Mutating a nanobody against a Flavobacteriaceae lipocalin-like protein

Target, a lipocalin-like domain-containing protein from Flavobacteriaceae: MIQKLQKITTLLVLMMVLSGCTNNPEDYLEHLEGYWEIERVILNDGSTKEYSYNDTVDFISLEDSQTGIRKKMKPNFMGTFETSKDAENFTIKIENDSMNVYYKTPFDTWKETVLLATKNQLKVINKNNAIFLYKRYKPININ

Starting nanobody, numbered sequentially along the chain: QVQLQESGGGLVQPGGSLRLSCAASGTIIIFYDMGWYRQAPGKERELVASIKPSGRKKYAESVEGRFTISRDNVKNTLYLQMNSLKPEDTAMYYCRDDYDDSWGQGTQVTVSS

Predicted complex (target, then binder):
């Protein structure tokens, strides 16, 4: 009886640890879309570049749970003005509990891994270990 | 400060229709996830419908095919068209800017014969 209770208690603790310690990459899908401003880039050597003002933002749109388009845009109150015709098509794959975003354009292909996607933050890392931190776009003149 | 004002609720018979409106100020709704939520007495608020900046929409299973979320970006107003209403749709309905912790006052929908 004591050994059975100890096994049950150990399983319960393990389940709590697993449930409480992981980010679920599928939850990132709920937050990936919308307008993002670059806030900071952290390079592989630890140096950083801060962005306090941006004329353009990244717009991310999903077509389904696995595919979408990313565009650089200049938003306004009534809608958006696109600054480039070059949309970046992407495919999302969840691989080894990581969300990978595979971009393809006529000129290039590359991958980024989503480290965090919340209501107000997007954090990605590229193959050169540069980390890109974005904040949710907030228009300067809302009123 | 984000302010949201719901309207369009009321008493309606089963099978009837209502259109809810949410006038927003202090935010620009096309840039954010916007949603309709409902709360019946003694229950937690639940998501009914949402719309993303791209225009992509999502519905609770219980309302899919009957309710339509939409927005008018010029008027900065969110809508919920509710068709084929059932007694179980009776609740207080709220709109929300999901990127701000703001809630509206709510509008009561009562479906009763």
């Amino acid at each position: 009886m004591i050994q059975k209770l100890q096994k049950i208690t150990t399983l319960l603790v393990l389940m709590m640890v697993l449930s409480g310690c992981t980010n679920n990459p599928e939850d990132y899908l709920e937050h990936l879309e919308g307008y993002w401003e670059i806030e900071r880039v952290i390079l592989n050597d630890g140096s950083t570049k801060e962005y306090s003002y941006n004329d353009t933002v990244d717009f991310i749109s999903l077509e389904d749970s696995q595919t979408g388009i990313r565009k650089k845009m200049k938003p306004n109150f009534m809608g958006t003005f696109e600054t480039s015709k070059d949309a970046e098509n992407f495919t999302i794959k969840i691989e080894n509990d990581s969300m990978n975003v595979y971009y393809k354009t006529p000129f290039d292909t590359w991958k980024e891994t989503v480290l965090l996607a919340t209501k107000n933050q997007l954090k990605v890392i590229n193959k050169n270990n540069a980390i890109f931190l974005y904040k949710r776009y907030k228009p300067i003149n809302i009123n | 400060q984000v302010q949201l004002q719901e309207s369009g609720g009321g008493l309606v018979q089963p099978g009837g229709s209502l259109r809810l409106s949410c006038a927003a100020s202090g935010t620009i709704i096309i840039f954010y996830d916007m949603g309709w939520y409902r709360q019946a007495p003694g229950k937690e608020r639940e998501l009914v419908a949402s719309i993303k900046p791209s225009g992509r929409k999502k519905y609770a299973e219980s309302v899919e095919g009957r309710f339509t979320i939409s927005r008018d970006n010029v008027k900065n107003t969110l809508y919920l068209q509710m068709n084929s209403l059932k007694p179980e749709d009776t609740a207080m309905y709220y709109c929300r800017d999901d990127y701000d912790d703001s809630w509206g006052q709510g509008t009561q929908v009562t479906v009763s014969s």

All structures and binding effects here were predicted by computation, with nothing measured experimentally.

1. K52->Y replaced a CDR2 lysine that lay against target E33. The design was predicted to bind far more weakly than the starting nanobody, which remained the incumbent. No reliable binding mode emerged; perhaps a bulky, neutral ring suited this acidic spot poorly.

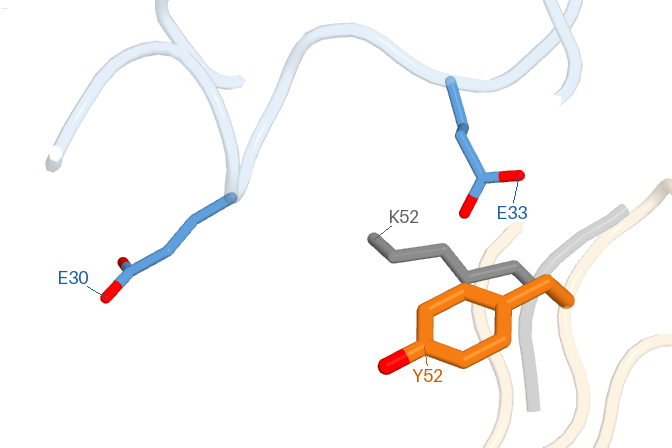
K52->Y near target E30 and E33, with the old side chain gray, the new one orange and target residues blue. Throughout, dashed lines are the polar contacts of just the one model drawn; only those that persist from model to model count as bonds in the text.

2. S54->W/R56->K changed CDR2 residues that met target E33 through a hydrogen bond and a salt bridge, respectively. Predicted binding was far weaker, and the nanobody could not be placed with confidence. Tryptophan may have crowded the site, though the mutations' effects were not separated.

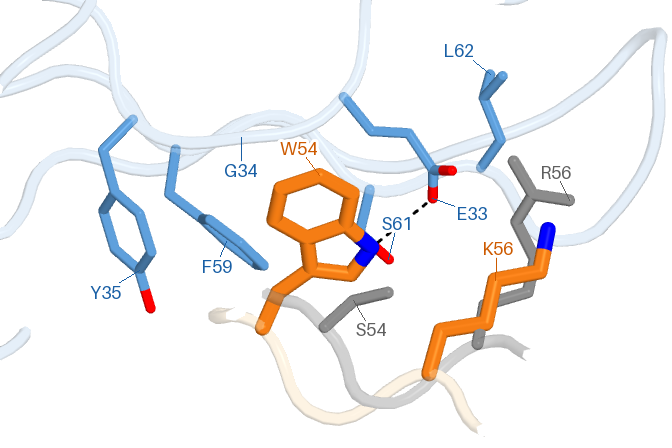
S54->W/R56->K near target E33, F59 and S61.

3. Y99->W altered a CDR3 tyrosine that rested on target K119 and R136 and hydrogen-bonded to the latter. This design was predicted to bind more weakly. Tryptophan kept the packing and reached target K138, but lost the hydrogen bond, suggesting that extra surface did not make up for the polar contact.

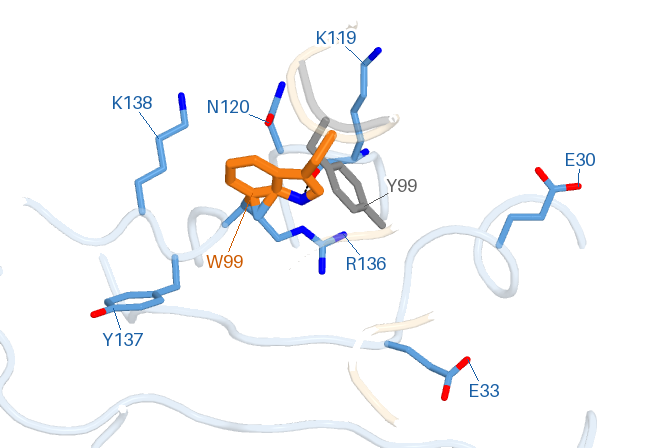
Y99->W near target K119, R136 and K138.

4. Y32->W/K52->R replaced the lysine beside target E33 and a CDR1 tyrosine that touched target R136 and hydrogen-bonded to the Y137 backbone. Much weaker binding was predicted, with no dependable complex. Arginine preserved the charge, so the size or shape of either new side chain was a likelier cause.

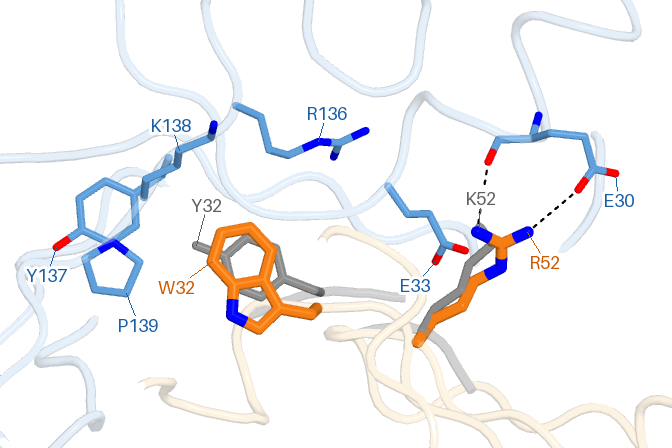
Y32->W/K52->R near target E33, R136 and Y137.

5. I28->F/I30->G changed CDR1, where I28 sat against target F77, P139 and I142, and I30 grazed target Y35 and G79. Predicted binding was essentially unchanged, and the incumbent stayed. F28 traded target F77 for G79, while G30 still brushed Y35. Either both positions were tolerant or the effects cancelled.

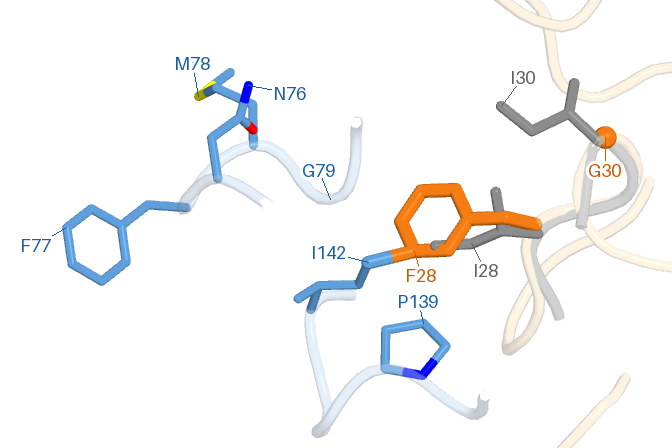
I28->F/I30->G near target F77, G79, P139 and I142.

6. Y32->F removed the hydroxyl from the tyrosine that contacted target R136 and the Y137 backbone. The design was predicted to bind about as tightly as the incumbent and was not kept. Phenylalanine lay against target K138 and P139 instead, which may have offset the missing hydrogen bond.

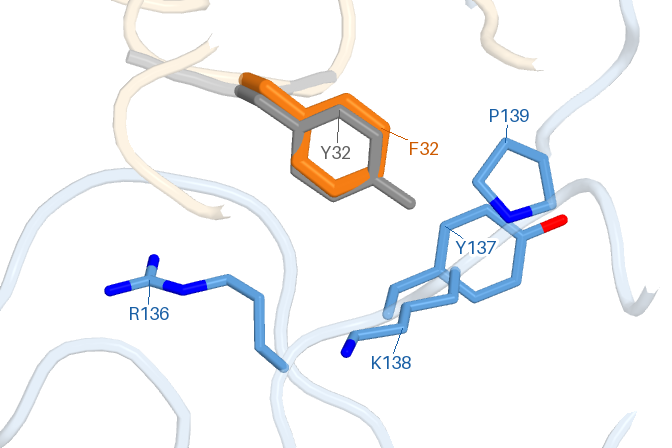
Y32->F near target R136, Y137, K138 and P139.

7. R96->W replaced a CDR3 arginine close to the similarly charged target K119. The nanobody was predicted to bind more weakly. Tryptophan removed the apparent repulsion but found no lasting contact with the target, so the contacts did not explain the loss.

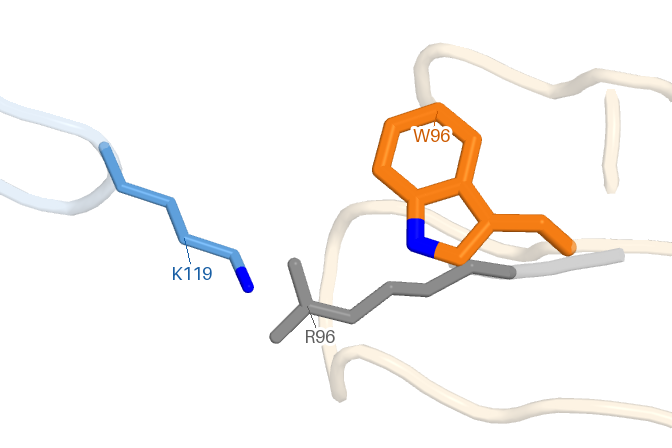
R96->W near target K119.

8. S54->W/Y99->E changed the serine hydrogen-bonded to target E33 and the tyrosine lying on target K119 and R136. The prediction was for far weaker binding, without a trustworthy arrangement of the complex. W54 was a suspect, as in design 2, but losing the aromatic ring at 99 could also have mattered.

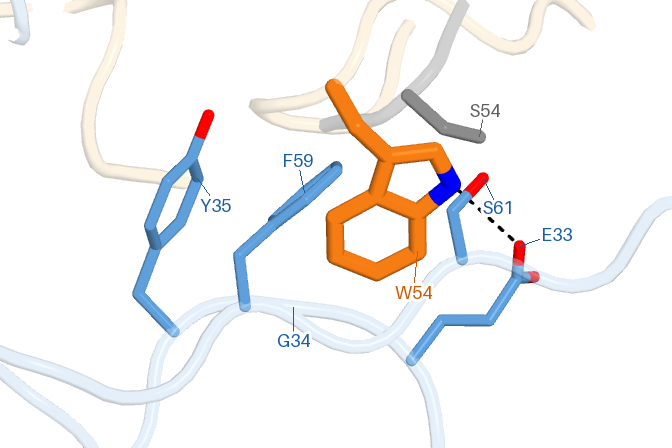
The S54->W mutation near target E33, Y35, F59 and S61.

9. F31->L replaced a CDR1 phenylalanine nestled among target Y35, P75, Y137 and P139. This design was predicted to bind more tightly and became the incumbent. Leucine exchanged target P75 for F81 and kept the other contacts. Its smaller, branched side chain probably fitted better among these rings.

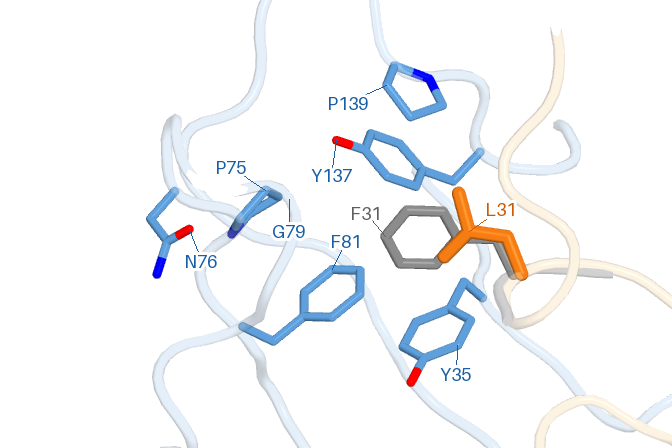
F31->L near target Y35, P75, F81, Y137 and P139.

10. S54->Y changed a serine that, in the new incumbent, only skimmed target E33, F59 and S61. Binding was predicted to be far weaker, and no convincing placement was found. This single mutation supported the inference that position 54 had too little room for an aromatic ring.

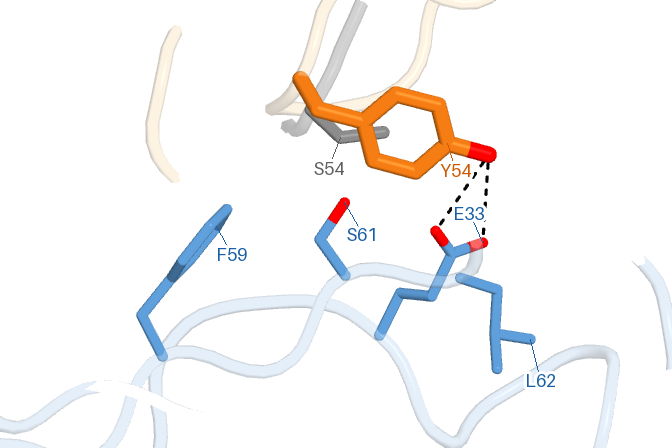
S54->Y near target E33, F59 and S61.

11. K52->N/R96->W replaced the arginine near target K119 and the lysine that now touched target E33 and hydrogen-bonded to the E30 backbone. The pair was predicted to bind more weakly. Binder N52 hydrogen-bonded to E33, while W96 again had no stable partner. Binder S54 gained hydrogen bonds to target E33 and S61, and binder I30 met target F81, but binder Y99 lost its packing against R136 and binder D101 its salt bridge to K119. Given design 7, R96->W may have been enough to cause the decline.

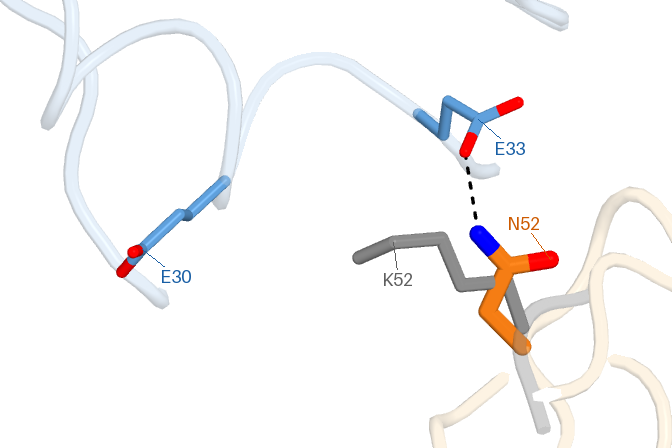
K52->N near target E30 and E33.

12. I28->L/I30->M changed CDR1 residues that by now lightly touched target P139 and Y35, respectively. Tighter binding was predicted, and both mutations joined L31 in the incumbent. L28 only brushed target G79, P139 and I142, whereas M30 settled against target F81; binder D101 lost its salt bridge to K119. Methionine's reach plausibly helped, although neither mutation was tried alone.

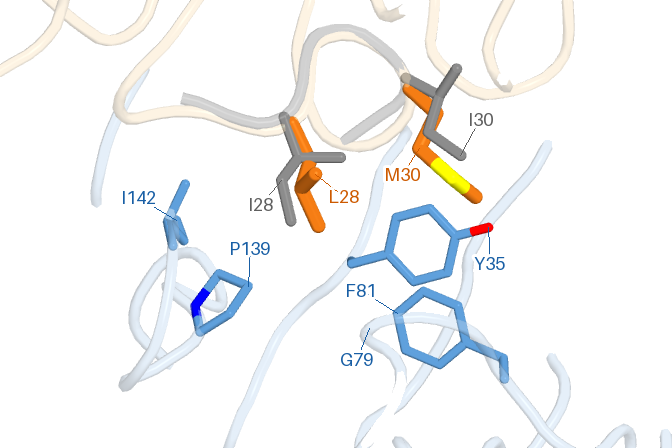
I28->L/I30->M near target Y35, F81, P139 and I142.

13. G26->F replaced a CDR1 glycine in glancing contact with target I142 and N143. The result was predicted to bind far more weakly. Phenylalanine merely grazed I142, and the binder's D101 salt bridge returned, so the contacts left the drop unexplained. The loop may have needed glycine's backbone flexibility.

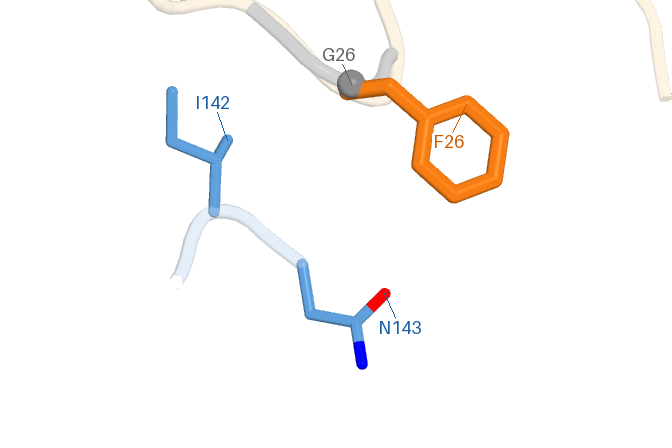
G26->F near target I142 and N143.

14. S54->N put an amide in place of the serine lying loosely by target E33, F59 and S61. Predicted binding weakened. Yet N54 hydrogen-bonded to E33 and S61, binder R56 bonded to the target L62 backbone, and binder D101 regained K119. These gains did not account for the outcome; possibly the amide was costly to fit or to strip of water.

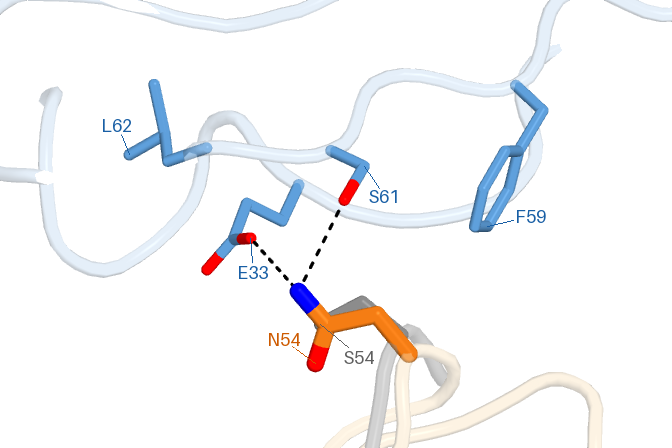
S54->N near target E33, F59, S61 and L62.

15. S54->T added a methyl group to the same serine by target E33, F59 and S61. The design was predicted to bind more tightly and took over as the incumbent. Threonine hydrogen-bonded to E33 and fitted snugly against E33, F59 and S61. Binder R56 also leaned on E33, while binder K58 and D101 formed salt bridges with target E30 and K119, respectively. The methyl likely filled a small gap while the hydroxyl stayed available.

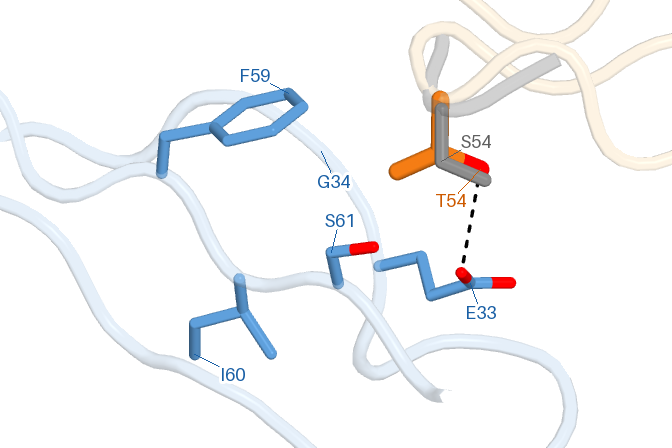
S54->T near target E33, F59 and S61.

16. D33->W replaced a CDR1 aspartate that had no persistent target contact. It was predicted to bind much more weakly, leaving the incumbent in place. W33 pressed against target E30, and binder R56 lost its packing on target E33. Binder Y99 traded target N120 for K119 and hydrogen-bonded to R136. The large ring may have disturbed the neighbouring loops.

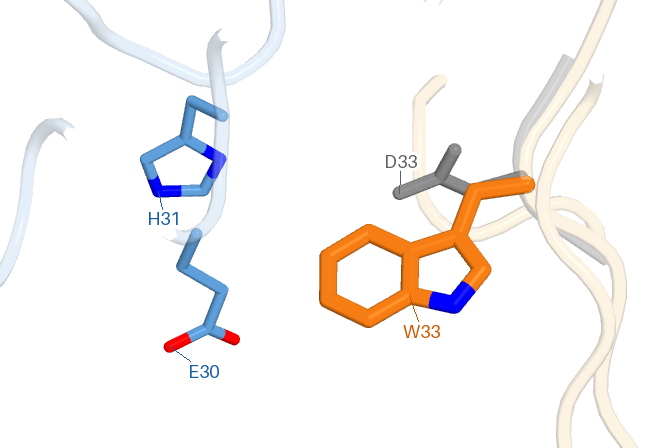
D33->W near target E30 and H31.

The best overall was design 15, carrying I28->L/I30->M/F31->L/S54->T. Its interface was modelled with confidence, and it was predicted to bind far more tightly than the starting nanobody.

Final sequence: QVQLQESGGGLVQPGGSLRLSCAASGTLIMLYDMGWYRQAPGKERELVASIKPTGRKKYAESVEGRFTISRDNVKNTLYLQMNSLKPEDTAMYYCRDDYDDSWGQGTQVTVSS

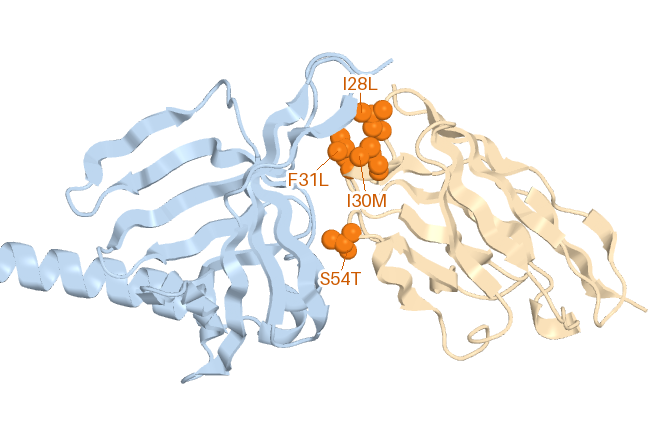
The final complex, with the target pale blue, the binder pale orange and side chains that differ from the start as orange spheres.

In CDR1, the predictions favored aliphatic side chains against the target's aromatic patch: leucine at 31 among Y35, F81, Y137 and P139, and methionine at 30 on F81, introduced together with leucine at 28. Binder position 32 accepted tyrosine or phenylalanine.

In CDR2, they favored keeping the positive K52, R56 and K58 around target E30 and E33, with binder P53 on target G34 and Y35. Position 54 did best with threonine, which was small, carried a hydroxyl and could pack. In CDR3, tyrosine at 99 was preferred to tryptophan beside target R136, binder D101 paired with target K119, and arginine at 96 beat tryptophan despite the nearby like charge.

The substitutions to avoid were the aromatics tried at binder positions 26, 33, 52, 54 and 96, along with asparagine at 54, where added hydrogen bonds did not translate into tighter predicted binding.